# Mutating a nanobody against the pilot lipoprotein GspS

The target was GspS, the type II secretion system pilot lipoprotein of Yersinia enterocolitica.

Target sequence: MSIKLYLRPCVMGFVCIWLLTACQQRLNYPQPDDGIQMKQLSALVAGSQYLKQDCNRSGIPEDKVLIETALYLAKNRGWSVGNNEYNQLNNKSHERYKALVQAESAHMQKCAQLEKLVSPFLDEAKRNNNKL

Starting nanobody, numbered sequentially like the target rather than by an antibody scheme: EVQLVESGGGLVQPGGSLRLSCAASGYTSSISGYGWYRQAPGKGREFVAAIDFLGETSYADSVKGRFTISRDNSKNTVYLQMNSLRAEDTAVYYCAALSFDRSGKDYWGQGTQVTVSS

Here is the predicted structure of the unmutated complex.
């Protein structure tokens, strides 16, 4: 074995150690479980539906686009909920939308709060709508 | 960027109570929900409780009826009230926040130790 082979593994070993450390940091971030995923996605869709139907906000895509965008974002994060969950998300979102309408909280404050909370999601939904 | 800071962990006797807090700072308007996770020694991180921005909660079966998640939107703070604590609840408890923008980032705190021991 040549001395060059040992020096190369040592140098590559330092670089690999640094790269492996970075990979370990990424791999140590666990994914949310299915219960969090469905509730988070349905909250985004239901809040957007309320803005469209009850706050008269223009430019909000149709429900199909909202649901597809939520599932797309979930798949990008590696969430298992994004596979074949369209009907479950649609049903949960409508259930939660009805609860928003029935709640006796201040309507104008609810519209302003939802606009802020769903804005990043709506930006992505509008982009998705323009592709189709 | 969102920063999450947990507090309220400590040593407690079986049957006792603790309240954990998670304070969020930075661009918190993009957060769609919060969760609590825990990791016992030699085990993987497991789900404990979650709350979304519409207020709906969920719980792991092992903590239902003993733990309560809540939030104070004016303080950007999430709480976990833990009652009737057991030895098996001993773990590092982590706060997590989810943002559904193009970045796809999840945010995690550093964790707070909870030890249930006589």
């Amino acid at each position: 074995m040549s001395i060059k082979l040992y020096l190369r593994p040592c140098v590559m070993g330092f670089v690999c150690i640094w790269l492996l450390t970075a990979c370990q940091q990424r791999l140590n971030y666990p994914q949310p479980d299915d219960g969090i995923q469905m509730k988070q996605l349905s909250a985004l869709v239901a809040g957007s539906q309320y803005l469209k139907q009850d706050c008269n906000r223009s430019g909000i895509p149709e429900d199909k686009v909202l649901i597809e965008t939520a599932l797309y974002l979930a798949k990008n994060r590696g969430w298992s909920v994004g596979n074949n969950e369209y009907n479950q998300l649609n049903n949960k979102s409508h259930e939660r939308y009805k609860a928003l309408v029935q709640a006796e909280s201040a309507h104008m404050q609810k519209c302003a709060q939802l606009e802020k909370l769903v804005s990043p999601f709506l930006d992505e939904a509008k982009r998705n709508n323009n592709k189709l | 960027e969102v920063q999450l800071v947990e507090s309220g962990g400590g040593l407690v006797q079986p049957g006792g109570s603790l309240r954990l807090s998670c304070a969020a700072s930075g661009y918190t308007s993009s957060i769609s929900g919060y969760g609590w996770y825990r990791q016992a020694p030699g085990k993987g991180r497991e789900f404990v409780a979650a709350i979304d921005f519409l207020g709906e909660t969920s719980y792991a079966d092992s903590v239902k009826g003993r733990f309560t998640i809540s939030r104070d939107n004016s303080k950007n703070t999430v709480y976990l009230q833990m009652n009737s604590l057991r030895a098996e609840d001993t773990a590092v408890y982590y706060c997590a926040a989810l943002s559904f923008d193009r970045s796809g980032k999840d945010y995690w705190g550093q964790g707070t130790q909870v030890t249930v021991s006589s």

All structures here were predicted, and every judgment of binding was computed from them rather than measured.

## Side chains around the three loops

Trial 1 changed T to A at position 57, in the nanobody's CDR2, and ranked level with the starting design, which remained the baseline. Both side chains only grazed the target's K39, although the neighboring binder residue S58 gained a hydrogen bond to that lysine. The threonine's hydroxyl and methyl groups appeared to contribute little.

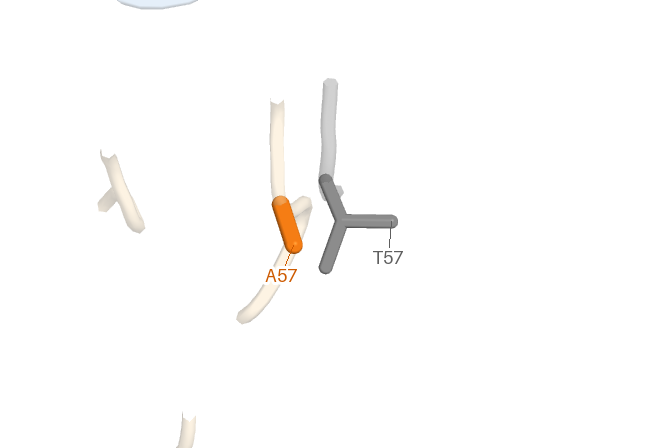
T to A at position 57, with no target residue near enough to draw; close-ups show the old side chain in gray, the new one in orange and target residues in blue. These views use one predicted model apiece and draw its polar contacts as dashes; the text goes by what most predictions agree on, which may be fewer bonds.

Trial 2 combined S to T at position 29, in CDR1, with K to R at position 105, in CDR3, and predicted binding was essentially unchanged. T29 packed against the target's K116, which serine had only brushed. R105 lost the backbone hydrogen bond that lysine had made to the target's R77. A small gain may have offset a small loss, or neither mattered; the pair was not kept.

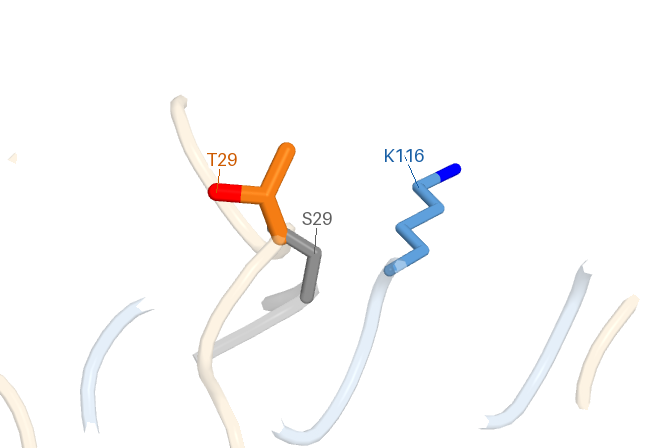
S to T at position 29, shown with the target's K116.

In trial 3, L to I at position 98, in CDR3, was expected neither to help nor to hurt. Leucine had packed against the target's Q40 and W79, whereas isoleucine made only glancing contact with P32, Q40 and R77. That looser packing carried no evident cost, but leucine stayed.

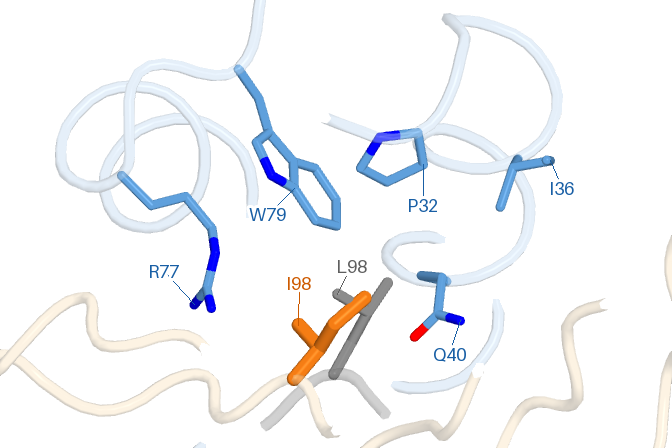
L to I at position 98, among the target's P32, I36, Q40, R77 and W79.

## CDR2 and the target's helices

Trial 4, E to I at position 56, ranked worse than the baseline. Glutamate had packed against the target's K39 and R96 and formed salt bridges with K92 and R96. Isoleucine retained only the packing on R96. A branched hydrophobic side chain was plausibly a poor partner for this positively charged patch.

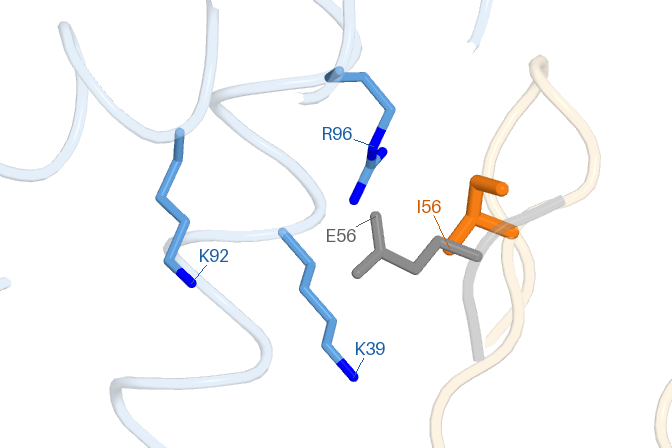
E to I at position 56, beside the target's K39, K92 and R96.

Trial 5 paired E to G at position 56 with T to A at position 57, and the design was predicted to bind better. G56 gave up both salt bridges and lay only lightly against the target's K39 and R96, while A57 formed a backbone hydrogen bond to K39. The salt bridges were therefore dispensable, and their loss could not alone explain trial 4. Perhaps flexible glycine let the backbone settle against the target where isoleucine restricted it. Alanine alone had made no difference, but glycine was never tested alone, so the gain may have required both. The pair entered the baseline.

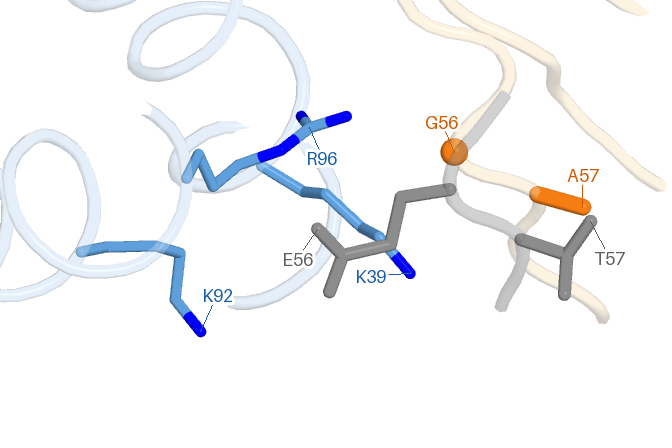
E to G at position 56 and T to A at position 57, with the target's K39, K92 and R96.

Trial 6 introduced L to F at position 54 together with A to L at position 57, a combination computed to be strongly unfavorable. L54 had rested on the target's A43, R96 and L100. Phenylalanine kept L100 but otherwise shifted to A46, G47 and L114. L57 lost the backbone hydrogen bond to the target's K39 and found no stable contact. Either enlargement could have disturbed the loop.

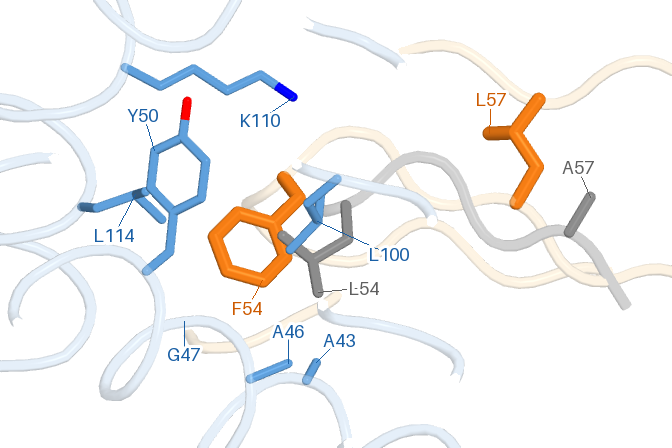
L to F at position 54 and A to L at position 57, with target residues including A43, A46, G47, L100 and L114.

With D to K at position 52, trial 7 was predicted to bind far more weakly. Aspartate had packed against the target's Q40 and A43 and made a salt bridge with R96. The variant could not be placed reliably on the target, so its contacts were unknown. Charge repulsion from R96 and the greater length of lysine were both reasonable suspects.

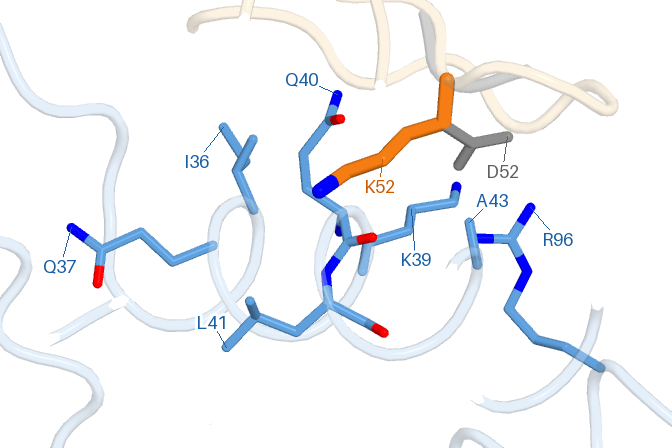
D to K at position 52, laid onto the earlier design's pose near the target's K39, Q40, A43 and R96.

Trial 8 made two mutations, L to F at position 54 and S to G at position 99 in CDR3, and ranked much worse. F54 kept leucine's target partners, A43, R96 and L100, and added A46. G99 preserved the backbone hydrogen bond to the target's R77. These contacts did not explain the drop. Its presence in both trials 6 and 8 cast suspicion on phenylalanine, although neither isolated it.

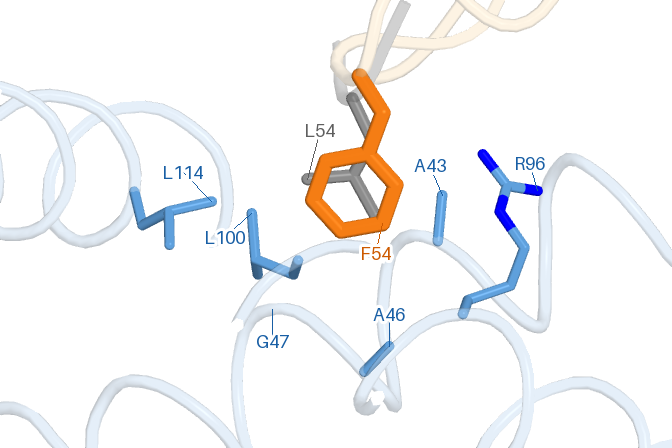
L to F at position 54, with the target's A43, A46, G47, R96, L100 and L114.

In trial 9, D to P at position 52 was expected to hurt severely. Proline still packed on the target's Q40 but lost A43 and the salt bridge with R96. A new hydrogen bond from the binder's S58 to the target's K39 did not compensate. Lysine and proline both removed the negative charge, suggesting that this salt bridge mattered, though proline may also have distorted the loop. The baseline remained that of trial 5.

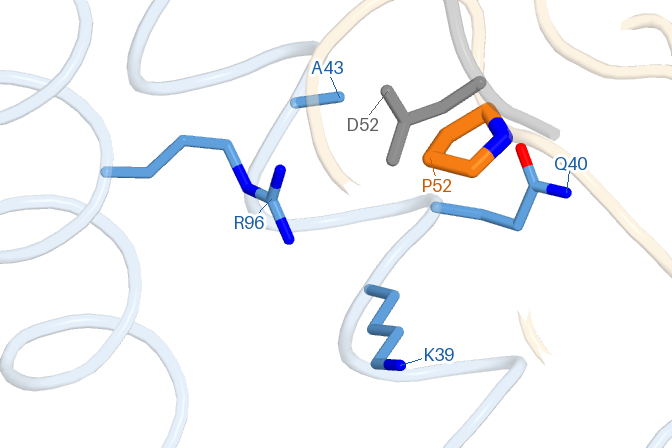
D to P at position 52, near the target's K39, Q40, A43 and R96.

## Packing around the target's L44 and its neighbors

Trial 10 changed G to F at position 33, in CDR1, and the nanobody was predicted to bind more tightly. Glycine had scarcely reached the target's Q40, whereas the ring packed against both Q40 and L44. It probably filled space left empty by a residue with no side chain. F33 was carried forward.

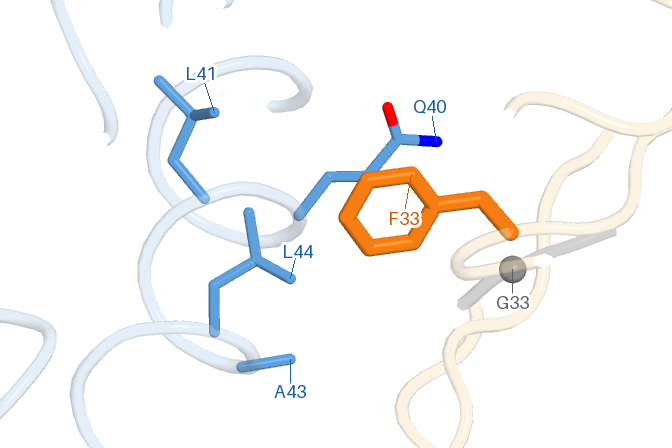
G to F at position 33, against the target's Q40, L41, A43 and L44.

Trial 11, S to I at position 99, left the ranking about where it was. Isoleucine kept the backbone hydrogen bond to the target's R77 and added packing on P120. The binder's S30 also reached P120 and hydrogen-bonded to the backbone of the target's K116. The extra contacts brought no clear benefit, and serine was retained.

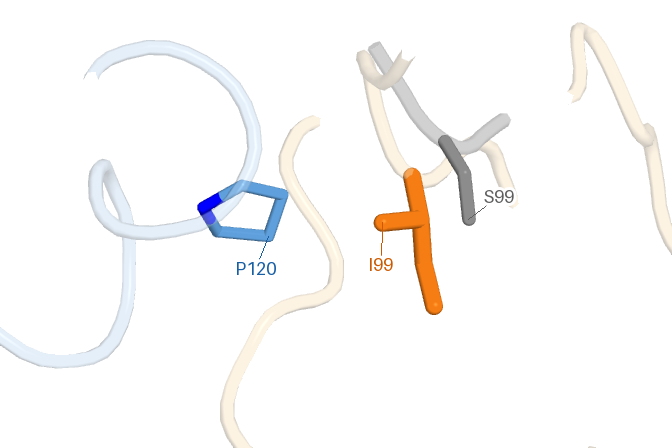
S to I at position 99, beside the target's P120.

In trial 12, F to I at position 53, in CDR2, was computed to be favorable and joined the baseline. Isoleucine kept the target's A43, L44 and L117 but no longer reached L114 or V118. Elsewhere, the binder's D52 gained packing on the target's Q40, G104 a backbone hydrogen bond to R77, and D106 packing on Y29. The binder's F33 and R102 lost their packing on the target's L44 and R127, respectively. The smaller hydrophobic residue may have let the whole nanobody seat more comfortably.

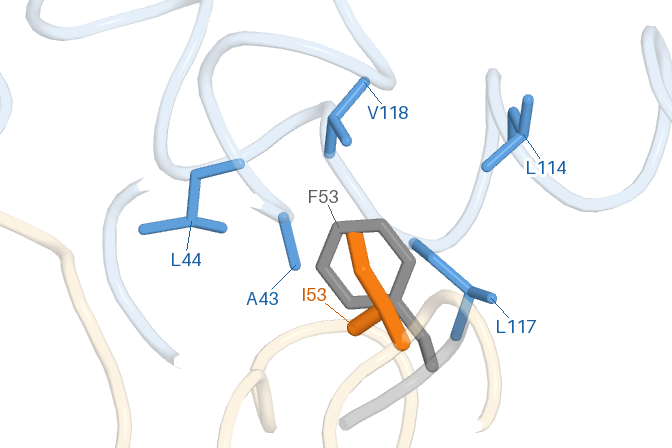
F to I at position 53, with the target's A43, L44, L114, L117 and V118.

After L to H at position 54 in trial 13, the design was predicted to bind much worse. Histidine packed on the target's A43 and L100 and hydrogen-bonded to the A43 backbone, but lost R96. The binder's L98 gained packing on the target's W79, while D52 lost its packing on Q40 and G104 its bond to R77. Together with the phenylalanine variants, this isolated mutation suggested that the site suited leucine's shape better than a flat ring. Leucine stayed.

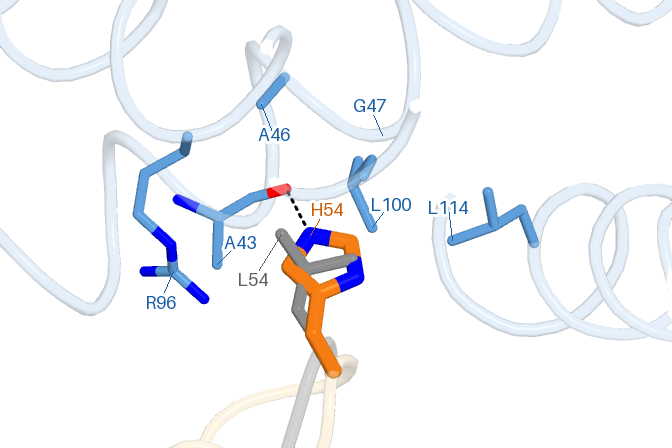
L to H at position 54, among the target's A43, A46, G47, R96, L100 and L114.

## CDR3 around the target's R77

Trial 14 repeated S to I at position 99, now with I53 present, and again ranked about the same. Isoleucine kept the backbone bond to the target's R77 and reached P120, and the binder's S30 regained the contacts seen in trial 11. The binder's L98 also packed on the target's W79. Position 99 seemed to work mainly through its backbone, and the baseline was unchanged.

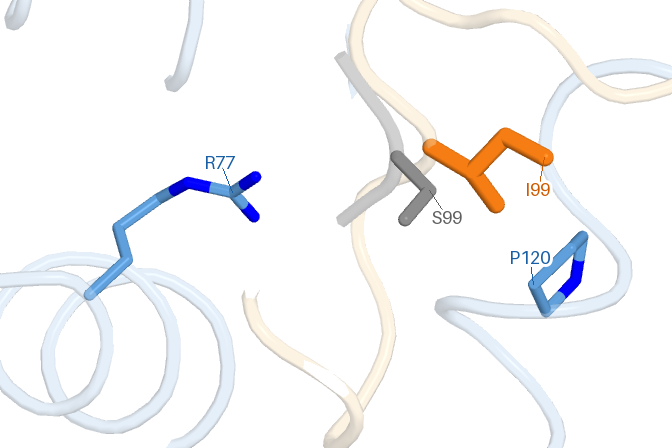
S to I at position 99, with the target's R77 and P120.

For trial 15, D to E at position 106 was computed to be neutral. The longer acid kept the salt bridge to the target's R77 and the packing on Y29, and added a salt bridge to R26 and a hydrogen bond to Y29. The binder's G104, however, lost its backbone bond to R77. That loss, or glutamate's greater flexibility, may have offset the gains, and aspartate remained.

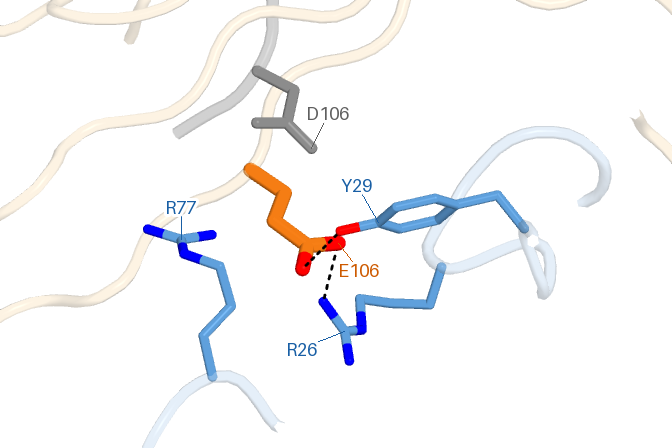
D to E at position 106, near the target's R26, Y29 and R77.

Trial 16, G to P at position 104, ranked better and became the baseline. Glycine's backbone hydrogen bond to the target's R77 gave way to proline packing on N76 and R77. The binder's D101 and R102 both gained backbone hydrogen bonds to N76, although its F100 lost contact with the target's L44. Proline restricts backbone rotation, and it probably held CDR3 in a shape that matched this helix.

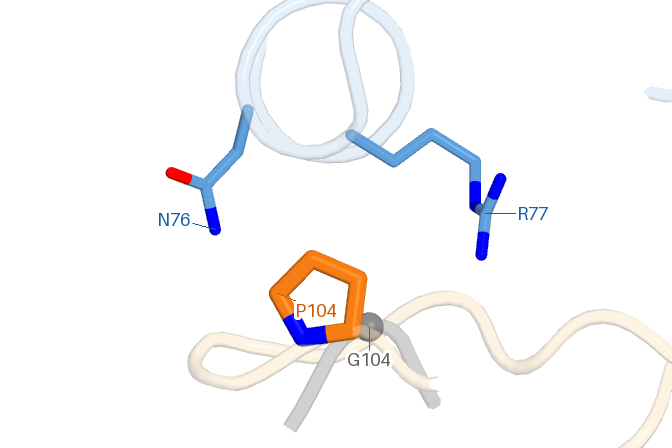
G to P at position 104, against the target's N76 and R77.

Trial 17 changed L to V at position 98 and was expected to hurt. Both residues packed on the target's R77, but other contacts disappeared: the backbone bond from the binder's I51 to the target's Q40, the packing of P104 on N76, and the hydrogen bond from D106 to Y29. Since isoleucine had been tolerated in an earlier baseline, valine may simply have been too small to support the surrounding loops. Leucine was kept.

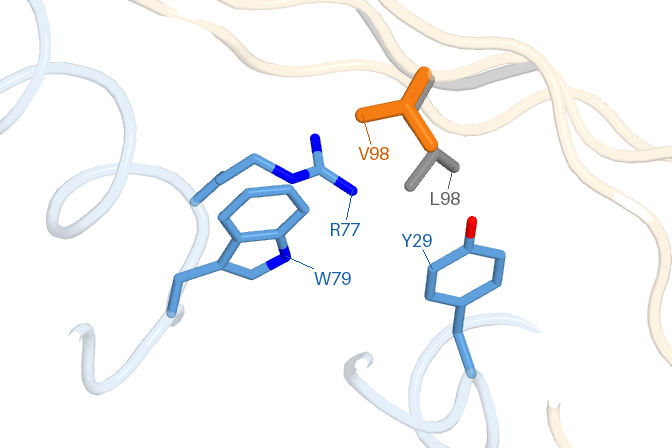
L to V at position 98, with the target's Y29, R77 and W79.

## The assembled interface

The best design was that of trial 16, carrying F33, I53, G56, A57 and P104. It ranked far better than the starting nanobody, and its interface was predicted with confidence.

Final sequence: EVQLVESGGGLVQPGGSLRLSCAASGYTSSISFYGWYRQAPGKGREFVAAIDILGGASYADSVKGRFTISRDNSKNTVYLQMNSLRAEDTAVYYCAALSFDRSPKDYWGQGTQVTVSS

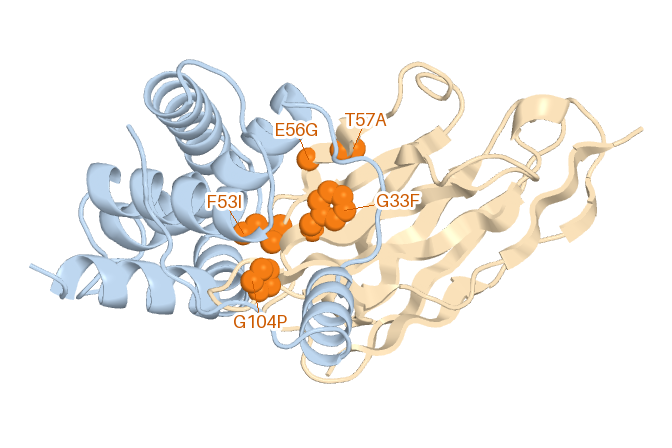
The final complex, with the target in pale blue, the nanobody in pale orange and the side chains that differ from the start as orange spheres.

Against GspS, the predictions favored a CDR2 with aspartate at position 52 facing the target's R96, and aliphatic residues beside it: isoleucine at 53 on the target's A43, L44 and L117, and leucine at 54 on A43, R96 and L100. They also favored the small glycine and alanine pair at 56 and 57, and phenylalanine at 33 in CDR1, which finally lay against the target's P32, Q40 and W79.

In CDR3, they favored proline at 104 and a leucine-sized residue at 98. They accepted serine or isoleucine at 99 and either acid at 106, facing the target's R77. The binder's F100 packed among the target's L41, L73, A74, R77 and W79, its R102 paired with E124, and its framework Y37, F47 and W108 covered L27, Y29, P30 and I36, but none of these binder positions was varied.

The predictions argued against lysine or proline at 52, histidine and probably phenylalanine at 54, isoleucine at 56, and valine at 98. Additional contacts alone, as at positions 99 and 106, were not enough to improve predicted binding.